The site on this target is crowded with charge of both signs. A helix offers acidic side chains beside greasy ones, and the neighbouring strands are rich in lysine and arginine. A binder has to answer each charge with its opposite while still burying enough hydrophobic surface to exclude water.

The target is a VOC domain-containing protein from an unclassified Candidatus Omnitrophota bacterium. The binder is an antibody Fv, with its heavy chain written HC and its light chain LC, each numbered sequentially from its first residue. Every structure and outcome described here was computed by a model judging predicted interfaces; nothing was measured.

Target sequence: MRFGHVAITVSDLERSELFYEHVFGFLRIDKIRDKEFTISIMKKDGIVLELFSALNSLSFPGYRKNLETDLRTCGVKHFAFSVDDIEKEYNRLKDKGVEFLTGIKSLNAKTRYFFIRDPDGIFIEIVQDNE

Starting binder sequence: VH: QVQLQQSDAELVKPGASVKISCKASGYTFTDDSIHWAKQKPEQGLEWIGYIYPANGGTKYNEKFKGKATLTADKSSSTAYMQLNSLTSEDSAVYFCKRYPVDHWGQGTTLTVSS VL: DIQMTQSPASLSVSVGETVTITCRASENINLFLAWYQQKQGKSPQLLVYAISTLADGVPSRFSGSGSGTQYSLKINSLQSEDFGSYYCQHSYNFPLTFGGGTRLEIK

In the starting model, HC Asp31 and Asp32 faced target Arg33 and Arg28, while HC Tyr99 lay over target Glu14 and Leu18. On the other side, LC Phe32 covered target Arg15, Phe19 and Pro119, and LC Ala50 and Thr53 met target His22. Each design below was compared with the parent sequence, the best design so far, and replaced it only if it came out ahead.

## Design 1: HC 30 and 31

The swaps were isoleucine in place of HC Thr30 and proline in place of HC Asp31. Thr30 only grazed target Arg33. Asp31 formed a salt bridge with Arg33, and its backbone hydrogen-bonded to target Lys31. The design came out far behind in the prediction, and the model could not place the new side chains with confidence. The likely reason is the missing acid, since neither replacement can answer the charge on Arg33.

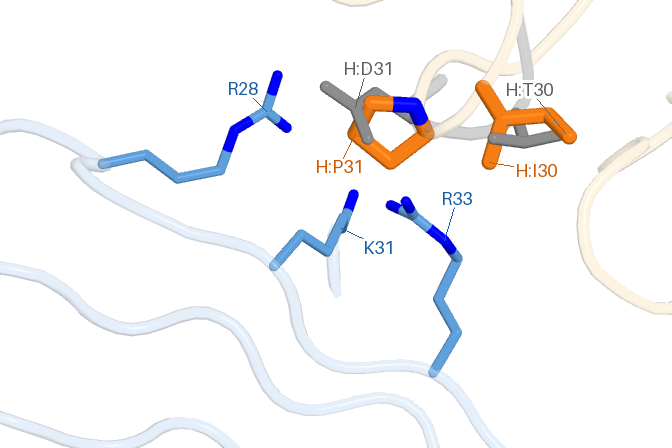
Old side chains in gray and new ones in orange, for HC isoleucine in place of Thr30 and proline in place of Asp31 laid onto the earlier pose, with target Arg28, Lys31 and Arg33 in blue. In every panel, a dashed line is a polar contact in that particular model; only those that persist from model to model count as bonds in the text.

## Design 2: HC 33 and LC 92

Here proline replaced HC Ser33 and histidine replaced LC Tyr92. Ser33 hydrogen-bonded to target Glu14 through both backbone and side chain, and the backbone of Tyr92 did the same to target Arg15. The modelled interaction became much weaker, without a trustworthy placement for either residue. Proline has no hydroxyl to offer Glu14, which may account for part of the loss; the share due to histidine cannot be separated.

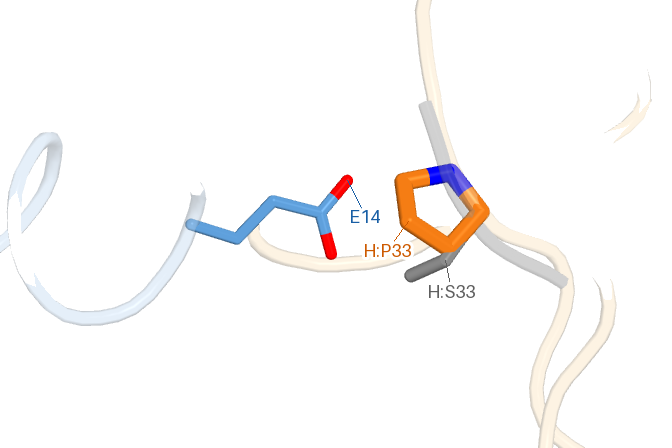
HC proline in place of Ser33, laid onto the earlier pose beside target Glu14.

## Design 3: LC 31 and 94

This design put phenylalanine in place of LC Leu31, which rested against target Phe19, and leucine in place of LC Phe94, which lay against target Asp12. It fell far behind the parent sequence in the prediction, and its contacts could not be read reliably. Both swaps kept a hydrophobic side chain, so polarity does not explain the drop. Size and shape remain possible causes.

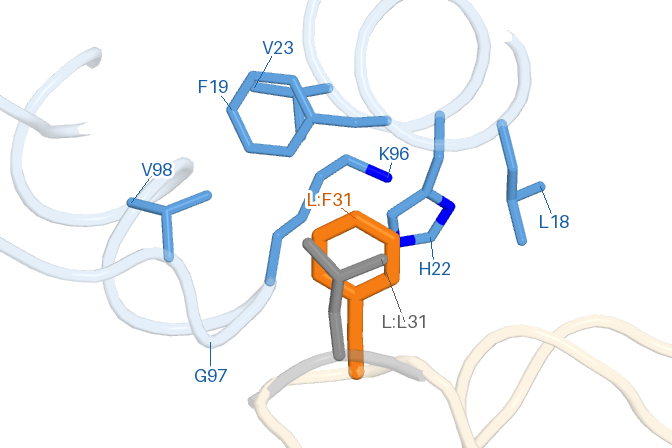
LC phenylalanine in place of Leu31, with target Leu18, Phe19, His22, Val23, Lys96, Gly97 and Val98.

## Design 4: HC 55 and LC 53

Tryptophan came in place of HC Asn55, which made only slight contact with target Thr38 and Leu55. Leucine came in place of LC Thr53, which hydrogen-bonded to target His22. The prediction put this design far behind, with neither new residue confidently positioned. Leucine cannot hydrogen-bond through its side chain, and the bulk of tryptophan may also have been hard to fit; the pair does not show which mattered more.

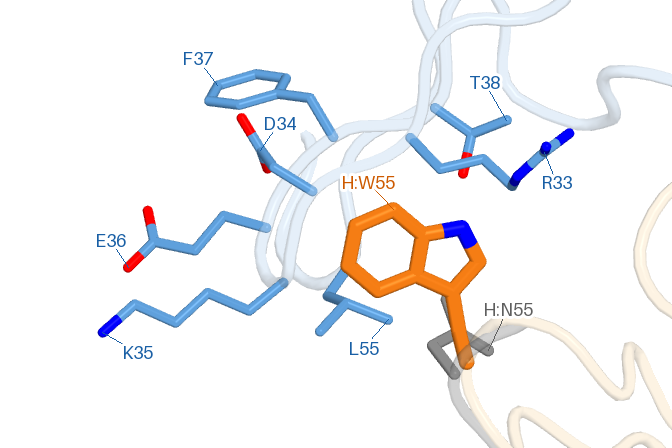
HC tryptophan in place of Asn55, laid onto the earlier pose near target Arg33, Asp34, Lys35, Glu36, Phe37, Thr38 and Leu55.

## Design 5: HC 31 and 101

Proline again took the place of HC Asp31, with its salt bridge to target Arg33 and backbone hydrogen bond to target Lys31. This time it was joined by tryptophan in place of HC Val101, a small residue against target Leu18. The modelled interaction was again far weaker, and the model found no dependable arrangement. Loss of the negative charge at HC 31 is a reasonable suspect, being common to this design and the first, though each had a second swap.

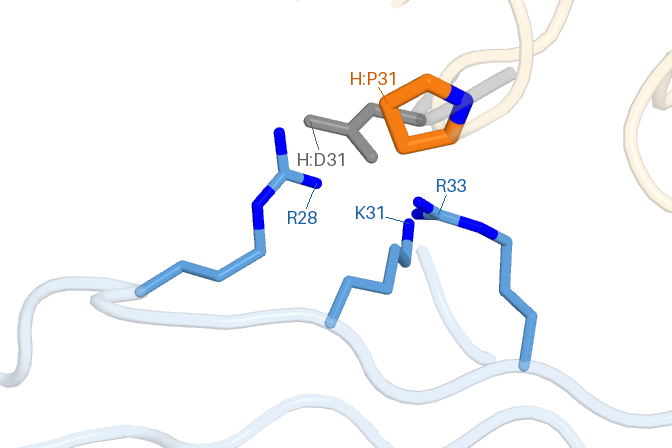
HC proline in place of Asp31, laid onto the earlier pose beside target Arg28, Lys31 and Arg33.

## Design 6: HC 99 and LC 94

The swaps were phenylalanine in place of HC Tyr99 and glutamine in place of LC Phe94. Tyr99 lay against target Glu14 and Leu18 and hydrogen-bonded to target Glu17; Phe94 sat against target Asp12. The design landed far behind in the prediction, with no reliable contacts to report. Phenylalanine keeps the ring but lacks the hydroxyl, so an unsatisfied Glu17 may be part of the cost.

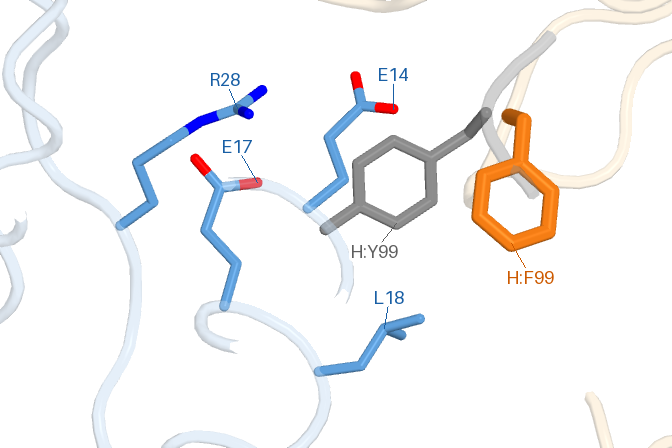
HC phenylalanine in place of Tyr99, laid onto the earlier pose with target Glu14, Glu17, Leu18 and Arg28.

## Design 7: HC 54 and LC 52

Serine was placed at HC Ala54, which packed against target Arg33, and aspartate at LC Ser52, which had no steady partner on the target. The design came out ahead in the prediction, and both swaps were carried into the parent sequence. Ser54 kept the contact with Arg33, Asp52 formed a salt bridge with target Lys96, and neighbouring LC Ile51 now packed on Lys96 too. The new pairing of opposite charges is the likeliest source of the gain, though the swaps were not tested apart.

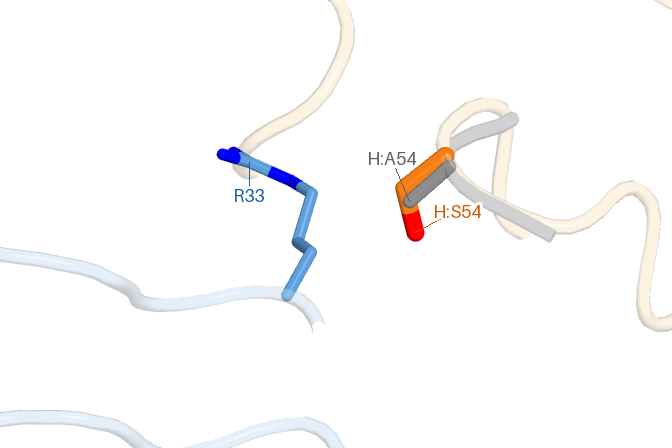
HC serine in place of Ala54, beside target Arg33.

## Design 8: HC 54 and 99

Leucine replaced the newly installed HC Ser54, which packed on target Arg33. Phenylalanine replaced HC Tyr99, still in contact with target Glu14 and Leu18 and hydrogen-bonded to target Glu17. In the prediction this came out far behind, and neither side chain could be placed with confidence. Removing the tyrosine hydroxyl next to Glu17 is again a plausible cause, but leucine beside a charged arginine could have contributed.

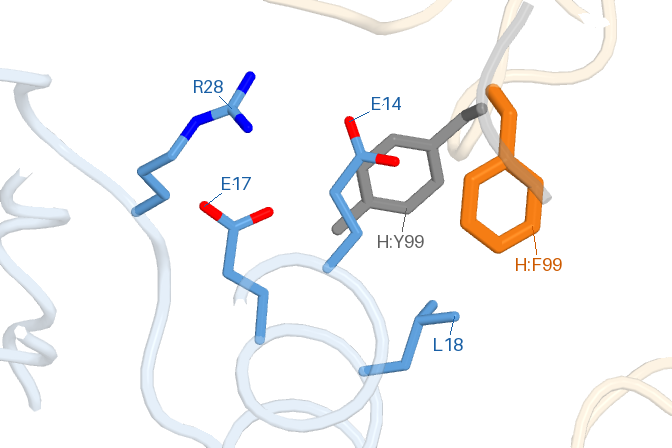
HC phenylalanine in place of Tyr99, laid onto the earlier pose with target Glu14, Glu17, Leu18 and Arg28.

## Design 9: HC 52 and 99

Leucine went in place of HC Tyr52, which at this stage touched target Leu13, Glu14 and Lys31 only lightly. Arginine went in place of HC Tyr99, with its packing on target Glu14 and Leu18 and its hydrogen bond to target Glu17. The design came out plainly behind in the prediction. Leu52 found no lasting contact, and Arg99 ended up near target Arg28, where two positive charges would be expected to repel. HC Thr30 and Val101 also lost contacts, while LC Phe32 gained packing on Leu18.

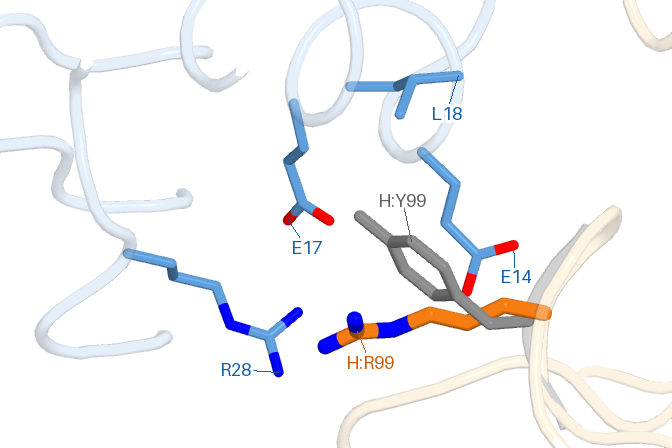
HC arginine in place of Tyr99, with target Glu14, Glu17, Leu18 and Arg28.

## Design 10: HC 30 and LC 94

This design carried glutamate in place of HC Thr30, whose backbone and side chain both hydrogen-bonded to target Arg33, and lysine in place of LC Phe94, which packed on target Asp12. The modelled interaction got stronger, and both swaps joined the parent sequence. Lys94 formed a salt bridge with Asp12, the likelier reason for the gain, because Glu30 made only light contact with Arg33 despite its favourable charge.

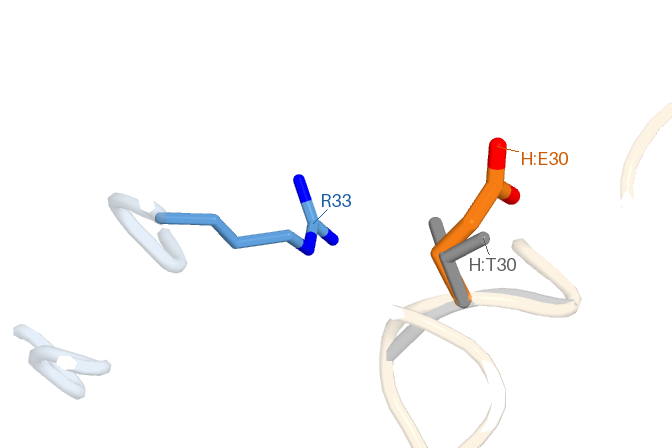
HC glutamate in place of Thr30, beside target Arg33.

## Design 11: LC 30 and 51

Tyrosine was swapped in for LC Asn30, which brushed target Phe19 and the stretch from Lys96 to Glu99, and leucine for LC Ile51, which packed on target Lys96. The design came out ahead in the prediction, and the parent sequence took up both changes. Tyr30 packed on and hydrogen-bonded to Glu99, while Leu51 held its place on Lys96. LC Leu31, Tyr49 and Thr53 gained contacts with Lys96, Leu18 and His22 respectively. A larger side chain that is still polar probably helped at LC 30; the effect of leucine alone is unknown.

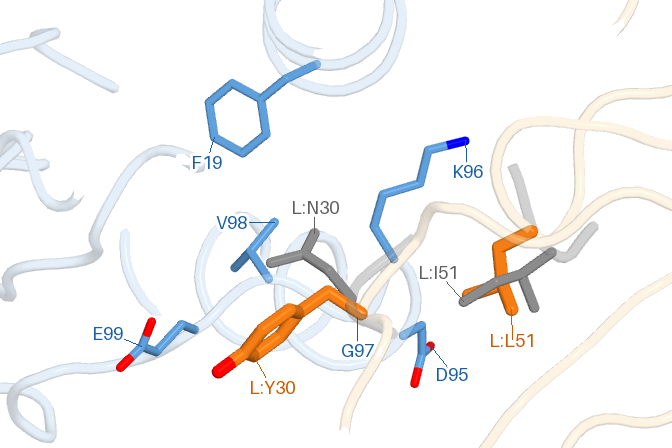
LC tyrosine in place of Asn30 and leucine in place of Ile51, with target Phe19, Asp95, Lys96, Gly97, Val98 and Glu99.

## Design 12: HC 100 and LC 51

Alanine took both positions, replacing HC Pro100, which packed on target Glu14, and LC Leu51, which packed on target Lys96. The prediction dropped far behind the parent sequence. Ala100 scarcely reached Glu14 and Ala51 had no steady contact. Packing on Leu18 by HC Tyr99 and Val101 disappeared as well, although LC Phe32 picked some up. Too little side chain to fill the space is the simplest explanation.

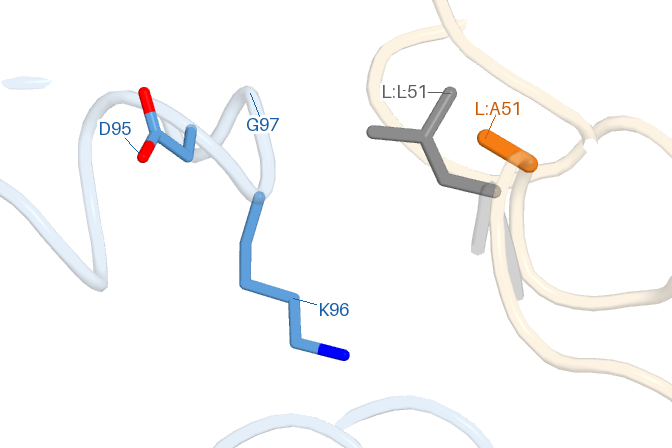
LC alanine in place of Leu51, near target Asp95, Lys96 and Gly97.

## Design 13: LC 52 and 94

Two earlier changes were reversed: serine in place of LC Asp52, which held a salt bridge with target Lys96, and phenylalanine in place of LC Lys94, which held one with target Asp12. The modelled interaction became far weaker. Ser52 merely skimmed target Asp95, and Phe94 went back to packing on Asp12. LC Leu31, Ala50 and Leu51 all lost contacts with Lys96. Giving up two opposite-charge pairs at once fits the drop, without dividing it between them.

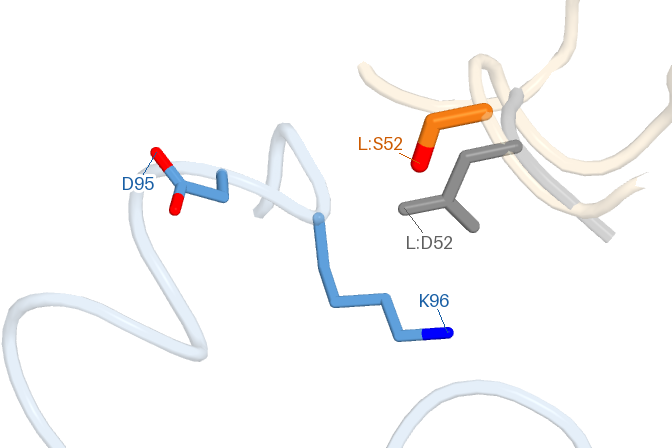
LC serine in place of Asp52, with target Asp95 and Lys96.

## Design 14: LC 51 and 53

Tyrosine replaced LC Leu51, which packed on target Lys96, and glutamate replaced LC Thr53, which packed on target His22 and hydrogen-bonded to both His22 and Lys96. Despite adding a ring and a charge, the design came out far behind in the prediction. Tyr51 stayed on Lys96 and its side chain hydrogen-bonded to the backbone of target Asp95; Glu53 kept His22 and gained a salt bridge with Lys96. The losses were nearby, where LC Leu31, Tyr49 and Ala50 each gave up a contact. They may matter, but the contacts do not fully explain so large a fall.

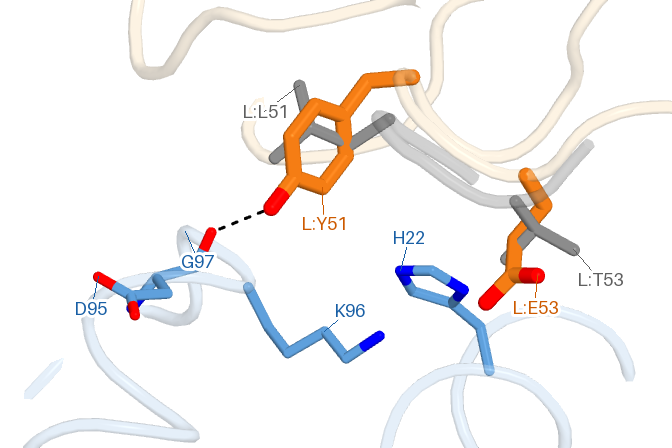
LC tyrosine in place of Leu51 and glutamate in place of Thr53, with target His22, Asp95, Lys96 and Gly97.

## Design 15: LC 91 and 92

Arginine came in for LC Ser91, which lightly touched target Arg15, and histidine for LC Tyr92, whose backbone hydrogen-bonded to Arg15. The prediction placed the design far behind. His92 kept that backbone bond and LC Asn93 added another hydrogen bond to Arg15, yet HC Tyr99 lost its contacts with target Glu17 and Leu18. An added arginine facing Arg15 would be expected to repel it, a likely part of the penalty.

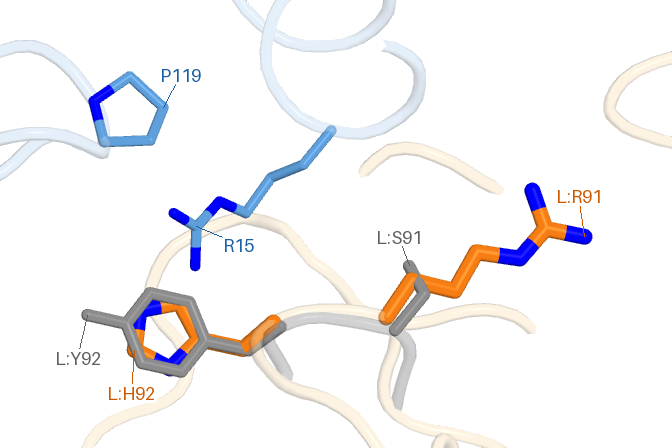
LC arginine in place of Ser91 and histidine in place of Tyr92, with target Arg15 and Pro119.

## Design 16: LC 32 and 52

Tryptophan replaced LC Phe32, which packed on target Arg15, Phe19 and Pro119, and leucine replaced LC Asp52, the salt-bridge partner of target Lys96. The design fell far behind in the prediction. Trp32 kept all of its predecessor's contacts and added Leu18, whereas Leu52 had no steady contact. HC Tyr99 and Val101 and LC Leu31 lost some of theirs. The missing charge at LC 52 is the clearest deficit, though tryptophan's extra bulk cannot be cleared.

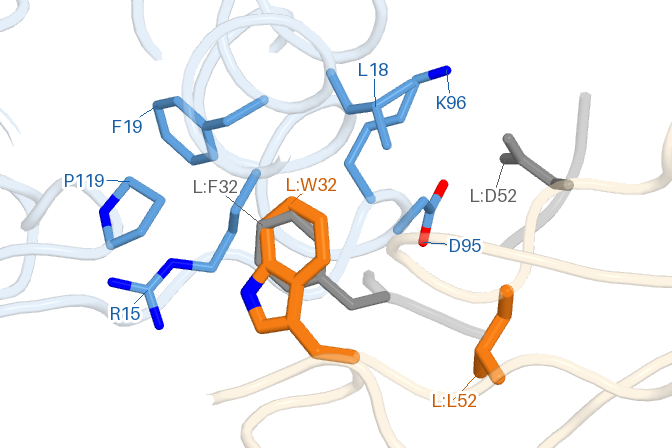
LC tryptophan in place of Phe32 and leucine in place of Asp52, with target Arg15, Leu18, Phe19, Asp95, Lys96 and Pro119.

## Design 17: HC 30 and LC 51

Both swaps were small: aspartate in place of HC Glu30, which packed on target Arg33, and isoleucine in place of LC Leu51, which packed on target Lys96. Even so, the modelled interaction became far weaker. The backbone of Asp30 hydrogen-bonded to Arg33, but Ile51 made only faint contact around Lys96, and HC Asp31 no longer packed on target Lys31. The shorter acid and the differently shaped hydrophobe may fit less well, but new hydrogen bonds from HC His35 and Asn55 leave the size of the drop unexplained.

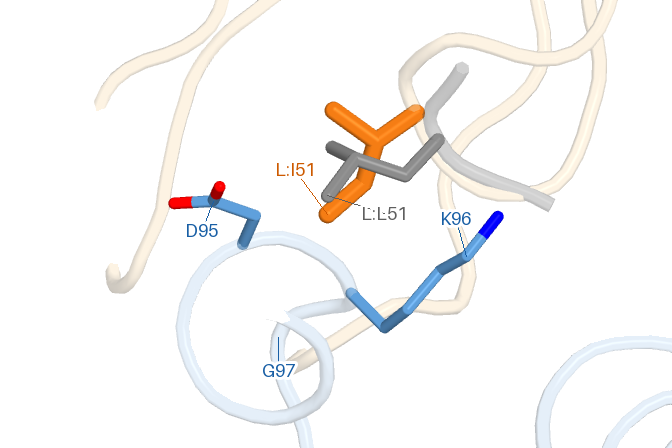
LC isoleucine in place of Leu51, with target Asp95, Lys96 and Gly97.

## The best design

The best of the run was the parent sequence left by design 11, predicted to be far ahead of the starting binder. It carries HC Glu30 and Ser54, with LC Tyr30, Leu51, Asp52 and Lys94.

Final binder sequence: VH: QVQLQQSDAELVKPGASVKISCKASGYTFEDDSIHWAKQKPEQGLEWIGYIYPSNGGTKYNEKFKGKATLTADKSSSTAYMQLNSLTSEDSAVYFCKRYPVDHWGQGTTLTVSS VL: DIQMTQSPASLSVSVGETVTITCRASENIYLFLAWYQQKQGKSPQLLVYALDTLADGVPSRFSGSGSGTQYSLKINSLQSEDFGSYYCQHSYNKPLTFGGGTRLEIK

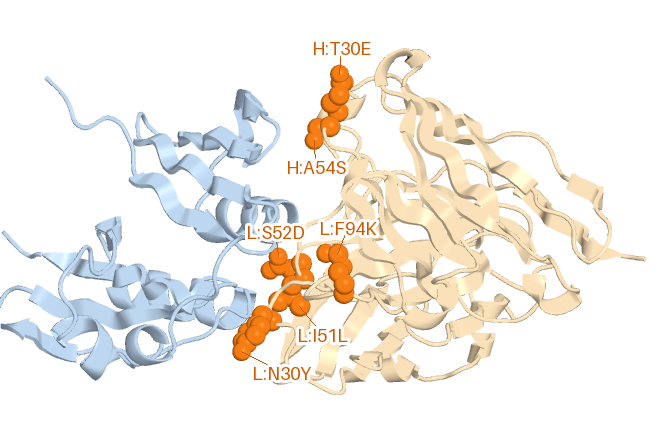
The whole final complex, target in pale blue and binder in pale orange, with the side chains that differ from the start shown as orange spheres.

## What this target wants from a binder

The predictions favor matching charge with charge. Target Arg28 and Arg33 call for acids at HC 31 and 32; proline at HC 31 fell far behind in both designs that carried it. Target Lys96 suits aspartate at LC 52, and target Asp12 suits lysine at LC 94. Designs without those residues fared worse, though always with a second swap present. Glutamate at HC 30 belongs to the best design, but its own share is unproven.

Around the target helix, HC 99 is best left as tyrosine, which offers both a ring for Leu18 and a hydrogen bond for Glu17. Phenylalanine and arginine there both came out behind, in mixed company. Serine at HC 33 serves Glu14, and LC 32 seems well served by phenylalanine. On the light-chain edge, tyrosine at LC 30 reaches Glu99, and leucine at LC 51 covers Lys96; alanine, tyrosine and isoleucine at LC 51 all appeared in weaker designs.

What to avoid is positive charge facing Arg15 or Arg28, proline in the HC loop at 31 and 33, and trimming the side chains that fill the interface. Extra contacts are no guarantee either: glutamate at LC 53 and tryptophan at LC 32 both gained some, in designs that were still predicted to bind far less well.